The target is the ribosomal silencing factor RsfS from Eubacteriales, possibly a single domain of it. Its binding site spans a set of strands, with neighbouring loops and helical residues near the C-terminus.

Target sequence: MELNDRQIVELACKTLAEKKAVDIKIIEVVGMTDITDYFIVCSGRSMPQVKALCENLEEKMEENGVFARRKEGAETGRWIVIDYLNVVVHIFHHETREFYQLDKLWNNGNNVVDYGE

The binder is a nanobody, numbered sequentially rather than by an antibody scheme.

Starting sequence: EVQLVESGGGLVQPGGSLRLSCAASGFTVFLYLVAWFRQAPGKEREGVSGIFLLLRKIYYADSVKGRFTISSDNAKNTVYLQMNSLRPEDTAVYYCARAAPGGPPGLSPENFAYWGKGTLVTVSS

Here is the predicted structure of the unmutated complex.
């Protein structure tokens, strides 16, 4: 069974929230770039938590037949990028997120949704 | 596998132009900092220009500002370096490189994880 993009986004966000990711945002980038349809952005409070968020997300996604095309940054825990084709997940250490402000950079006023407040 | 393949080098007279291409495979150029470096004989490898579309950032070394322009074509997954007003001191092997995520910003070679084989640019009368 294949999950569609919205189902992949929901599965990812639900998993990250269950594992206590901070400030989960969904950014719809359709029409802003051709590279992907969604960014998911979240934080961990420590580098070990960021790594754990990545591990738990991958495990849950794989249980549902969803496999990353590429994952990078996991060895440091500062900024992990997980490429699920039409959904790209960014798991930041909170300090790195503050520095880059990716979610503000891609905010067009109408395309960012906070998951679970 | 990540691969970066440079092309477009050659011999050109001072004041001339060349366009270098870096064809990337195994990753999406948009998501990572991709940069051009150069190394002249007897010199250290130095950053020339970089593009990080995800963060909407473009970098230029002071020595090439106003003469070189970096760009990308996402459909072709290729990064370009347009080099105008070339000088003999621009003579070098030019390398395309990609940074690892989460590293410090900028064009320090130690922060780049993947490298092409390079393409030679010679600027000479």

All structures and effects here are computed, and none has been confirmed by experiment. Each variant is built on and compared with the baseline, the best design so far. Changes are always in the binder.

Problem: What happens with lysine in place of Arg56 and glycine in place of Pro101?

Solution: Predicted binding is weaker. In the baseline, Arg56 in CDR2 rests on target Trp106, and Pro101 in CDR3 on target Glu72 and Gly73. The variant cannot be placed reliably, so contacts offer no explanation.

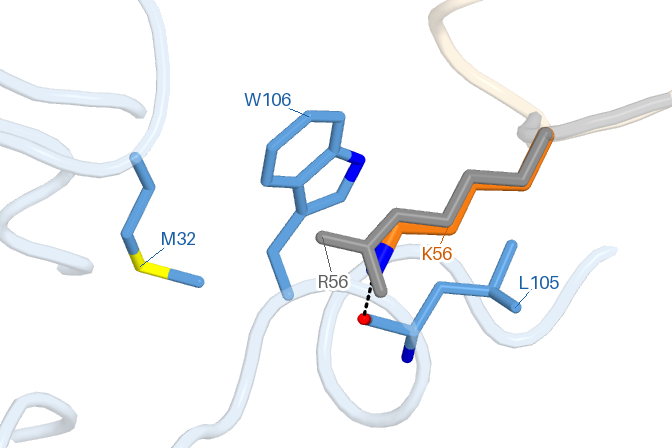
Lysine in place of Arg56 near target Leu105 and Trp106, with the old side chain gray, the new one orange and the target blue. Throughout, dashed lines are the polar contacts of just the one model drawn; the text goes by what most predictions agree on, which may be fewer bonds.

Problem: What about glycine in place of Phe30 and lysine in place of Leu54?

Solution: The variant is predicted to bind worse. Phe30 in CDR1 lies against target Thr33, Ile35 and Trp106, whereas glycine only grazes Ile35. In CDR2, Lys54 keeps target Trp79 and a backbone hydrogen bond to Trp106, but loses Phe39, His90 and Leu102. The missing ring or a charge on this largely nonpolar surface could be responsible.

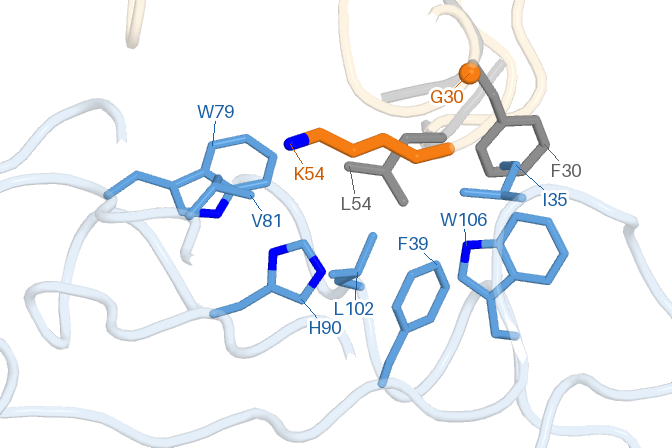
Lysine in place of Leu54 and glycine in place of Phe30, with target Ile35, Trp79 and Trp106.

Problem: How does methionine fare in place of Leu54?

Solution: Predicted binding is essentially unchanged. Methionine, also nonpolar and similar in size, keeps the backbone bond and the packing on target Phe39, Trp79 and His90. Losing target Leu102 appears to cost little. The baseline stays.

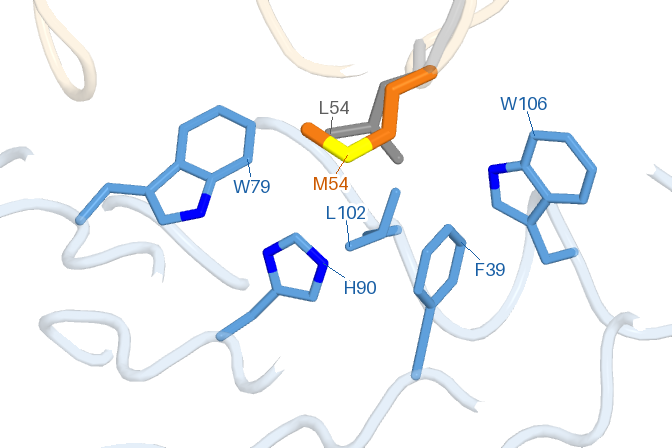
Methionine in place of Leu54, with target Phe39, Trp79, His90 and Leu102.

Problem: What follows from tryptophan in place of Leu54 and leucine in place of Arg56?

Solution: Predicted binding is much weaker. Both original residues touch target Trp106, and the variant has no dependable modelled position. Tryptophan may be too bulky for the space around leucine, but the two changes cannot be separated.

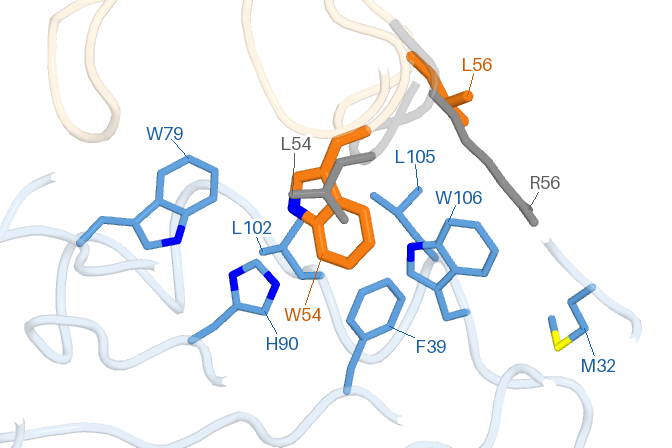
Tryptophan in place of Leu54 and leucine in place of Arg56, with target Phe39, Trp79 and Trp106.

Problem: What does tryptophan's smaller aromatic relative, tyrosine, do in place of Leu31?

Solution: Predicted binding is improved, and this variant becomes the baseline. In CDR1, leucine packs only against target Val88, while tyrosine also reaches Ile35, Phe39, Val81 and His90. The broad ring probably covers this mostly nonpolar patch more fully, outweighing some packing lost in CDR2 and CDR3.

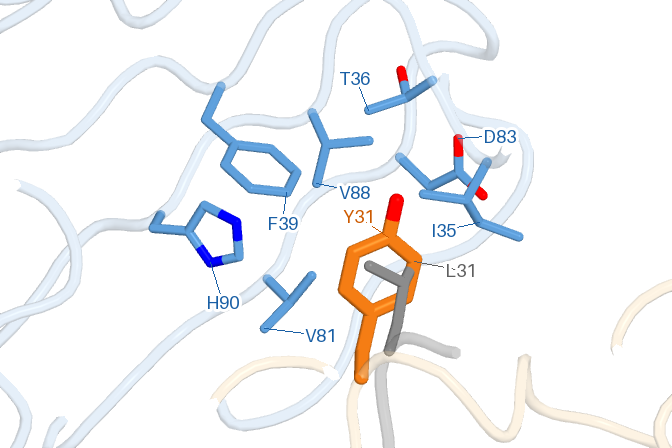
Tyrosine in place of Leu31, with target Ile35, Phe39, Val81, Val88 and His90.

Problem: What about lysine in place of Gly26 and arginine in place of Thr28?

Solution: This CDR1 variant is predicted to bind far worse. Position 26 keeps its backbone hydrogen bond to target Arg70. Thr28 makes only light contact, but arginine there brings a positive charge close to target Arg69, suggesting repulsion. Binder Tyr31 also loses target His90.

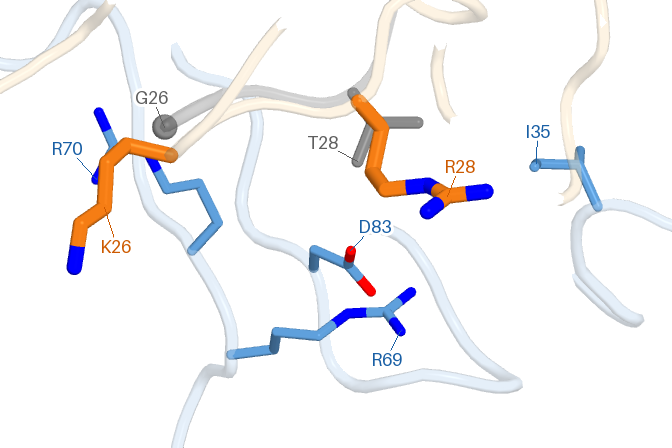
Arginine in place of Thr28 and lysine in place of Gly26, with target Arg69 and Arg70.

Problem: How do glutamine in place of Phe27 and tyrosine in place of Pro105 fare?

Solution: Predicted binding is greatly reduced. Position 27 has little target contact either way, and CDR3 position 105 trades target Phe99 for Tyr100. Despite gains elsewhere, binder Phe30 loses target Ile35 and Trp106, and binder Tyr31 loses target His90. Phe27 may help hold CDR1 in shape, though neither change is tested alone.

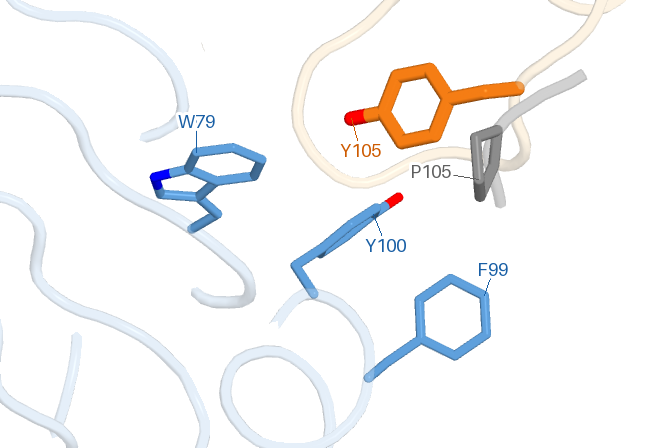
Tyrosine in place of Pro105, with target Phe99 and Tyr100.

Problem: What happens with valine in place of Leu54 and glutamine in place of Pro101?

Solution: Predicted binding is stronger, and both changes enter the baseline. The smaller valine keeps only target Trp79 and the backbone bond to Trp106. Position 101 moves from target Gly73 onto Trp79. Binder Phe30 gains target Phe39, and binder Thr28 forms hydrogen bonds to target Glu72, which loses its salt bridge with binder Arg98. The loops may settle more favorably, but neither change can be credited alone.

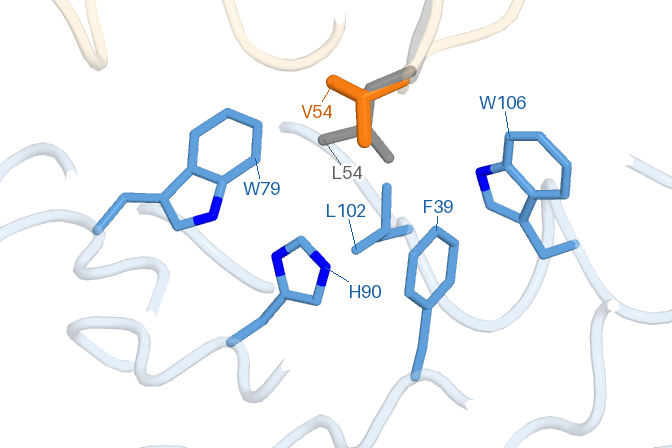
Valine in place of Leu54, with target Phe39, Trp79 and Trp106.

Problem: What does proline do in place of Gly103?

Solution: Predicted binding stays about level, so glycine remains. This CDR3 position gives up its backbone hydrogen bond to target Tyr100 and packs on target Phe99, which binder Pro105 leaves. The gains and losses seem to cancel.

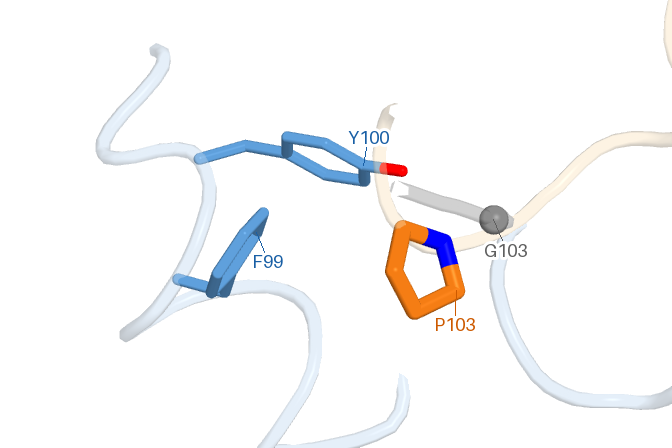
Proline in place of Gly103, with target Phe99 and Tyr100.

Problem: And arginine in place of Leu53, with leucine in place of Gly103?

Solution: The variant is predicted to bind better and becomes the baseline. Leu103 keeps the backbone bond to target Tyr100 and adds nonpolar packing against it. Position 53 only brushes target Trp106 before and after, but its CDR2 neighbours Leu55 and Arg56 gain target Trp79 and Leu105, respectively. Either change could contribute.

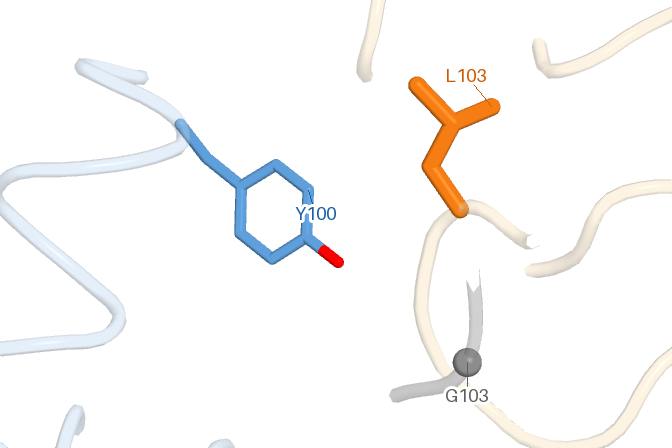
Leucine in place of Gly103 beside target Tyr100, with the old binder laid onto the new pose.

Problem: What comes of leucine in place of Tyr31 and serine in place of Arg56?

Solution: Predicted binding is far weaker. Tyrosine's packing on target Val81, Val88 and His90 dwindles to glancing contact. Arg56 lies against target Leu105 and Trp106 and hydrogen-bonds to the Leu105 backbone, which the short serine cannot match. Both losses plausibly matter.

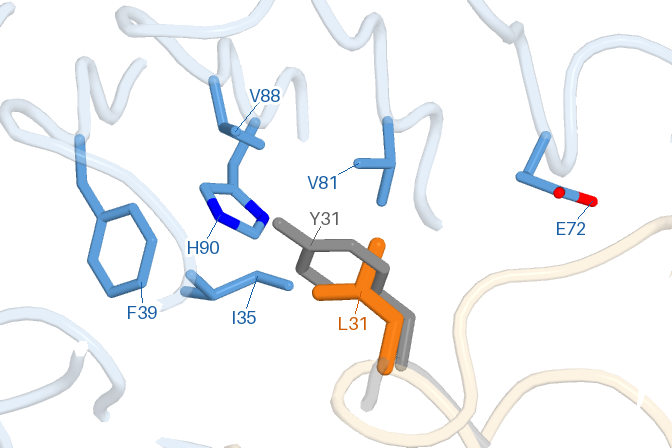
Leucine in place of Tyr31, with target Val81, Val88 and His90.

Problem: What about tyrosine in place of Gly26 and methionine in place of Arg56?

Solution: Predicted binding is about the same, and the baseline stands. The bond from position 26 to target Arg70 uses the backbone and survives. Methionine loses target Leu105 but still lies on Trp106, suggesting that position 56 can manage without a charge.

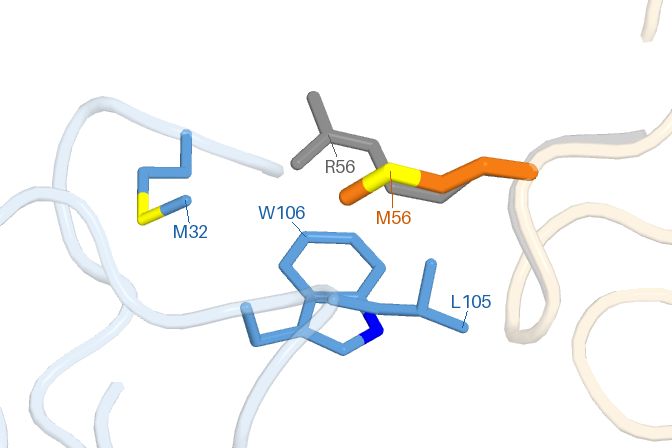
Methionine in place of Arg56, with target Leu105 and Trp106.

Problem: How do methionine in place of Phe52 and tyrosine in place of Gly102 fare?

Solution: Predicted binding is reduced. Met52 in CDR2 packs on target Trp79, which phenylalanine only skims, while CDR3 position 102 remains at the fringe of target Tyr100. Binder Phe30 loses target Thr33, and binder Arg56 its packing on target Leu105. The cost may be indirect, since the changed positions do not explain it.

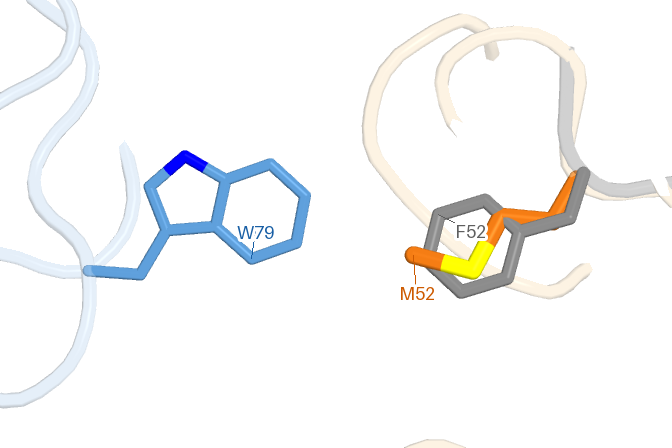
Methionine in place of Phe52, with target Trp79.

Problem: What follows from serine in place of Phe27 and glycine in place of Tyr31?

Solution: This variant is predicted to bind much worse. Serine, like phenylalanine, just grazes target Arg70 and Glu72, while glycine gives up all of tyrosine's packing. Binder Gly26 loses its bond to target Arg70, and binder Phe30 leaves target Thr33 and Phe39. Removing both rings probably unsettles CDR1 as well as uncovering the nonpolar patch.

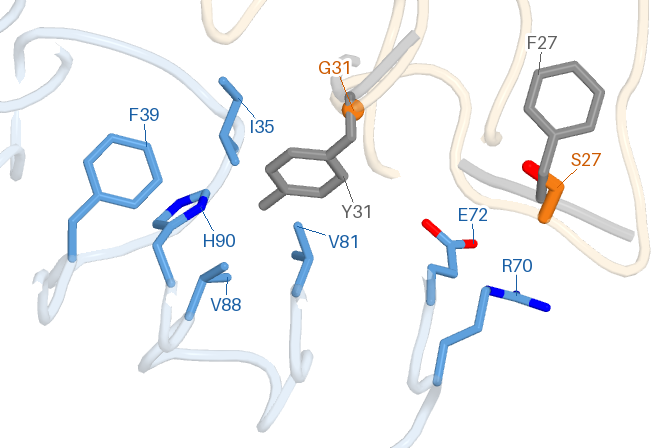
Glycine in place of Tyr31 and serine in place of Phe27, with target Arg70, Val81, Val88 and His90.

Problem: What happens with tyrosine in place of Thr28 and phenylalanine in place of Tyr32?

Solution: Predicted binding is sharply reduced. Both original residues hydrogen-bond to target Glu72. Tyr28 instead contacts target Arg69 and Arg70, while Phe32 still packs on Glu72 but has no hydroxyl to offer it. Depriving this acidic residue of its partners is a likely cause.

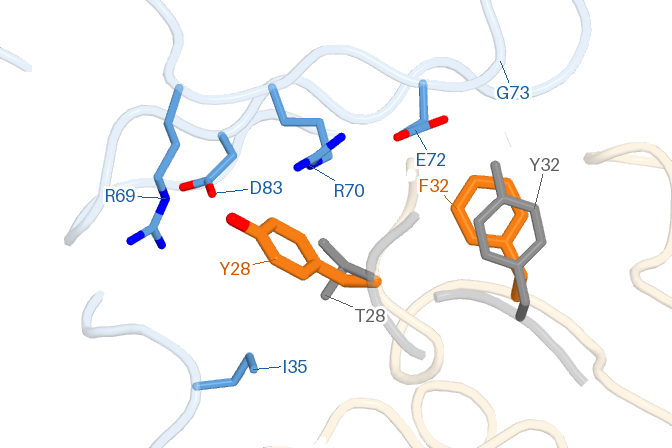
Tyrosine in place of Thr28 and phenylalanine in place of Tyr32, with target Arg69, Arg70 and Glu72.

Problem: What about leucine in place of Tyr31 and glycine in place of Arg56?

Solution: Predicted binding is much weaker. Leucine keeps target Val81 but loses Val88 and His90, and glycine leaves target Trp106 and scarcely meets Leu105. As in the serine variant, binder Thr28 loses its backbone bond to target Glu72. Shrinking both side chains probably leaves too little surface covered.

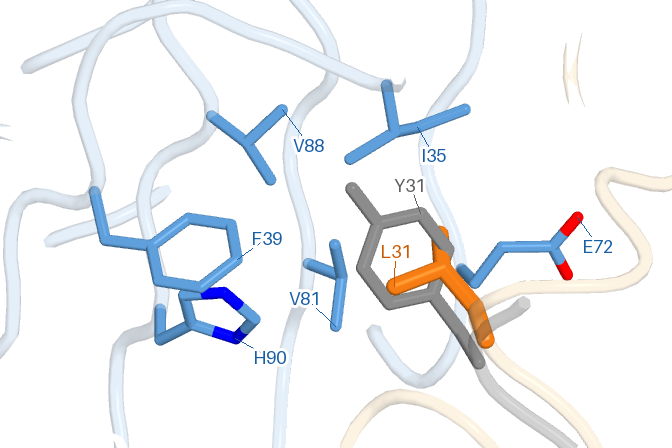
Leucine in place of Tyr31, with target Phe39, Val81, Val88 and His90.

The best design is the standing baseline, which carries the changes to Tyr31, Arg53, Val54, Gln101 and Leu103. It is predicted to bind far better than the start, with a confidently modelled interface.

Final sequence: EVQLVESGGGLVQPGGSLRLSCAASGFTVFYYLVAWFRQAPGKEREGVSGIFRVLRKIYYADSVKGRFTISSDNAKNTVYLQMNSLRPEDTAVYYCARAAQGLPPGLSPENFAYWGKGTLVTVSS

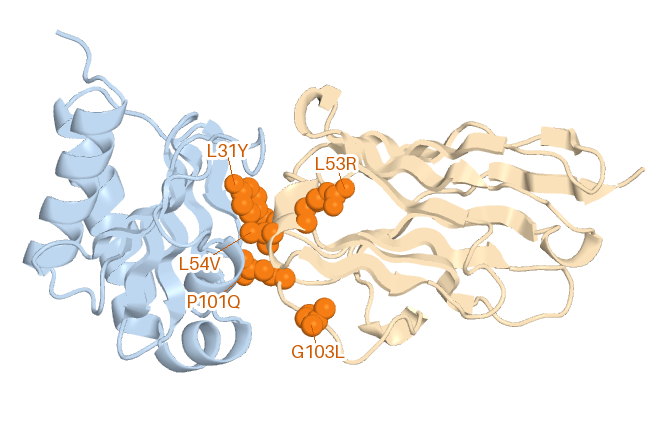
The final complex, with the target pale blue, the binder pale orange and the side chains that differ from the start as orange spheres.

Against this target, the predictions favor aromatic rings in CDR1: Tyr31 over target Val81, Val88 and His90, the only gain traced to a single change, and Phe30 against target Thr33, Ile35, Phe39 and Trp106. They favor hydroxyl groups at binder positions 28 and 32 for target Glu72.

In CDR2, they favor a modest nonpolar side chain at 54, Leu55 against target Trp79, Tyr100 and Leu105, and arginine or methionine at 56 on target Trp106. In CDR3, Gln101 packs on target Trp79 and hydrogen-bonds to its backbone, while Leu103 lies against target Tyr100.

Mostly on the evidence of paired changes, the predictions disfavor positive charge near target Arg69, lysine or tryptophan at binder position 54, shrinking positions 30 or 31, very short residues at 56, and polar replacements for binder Phe27.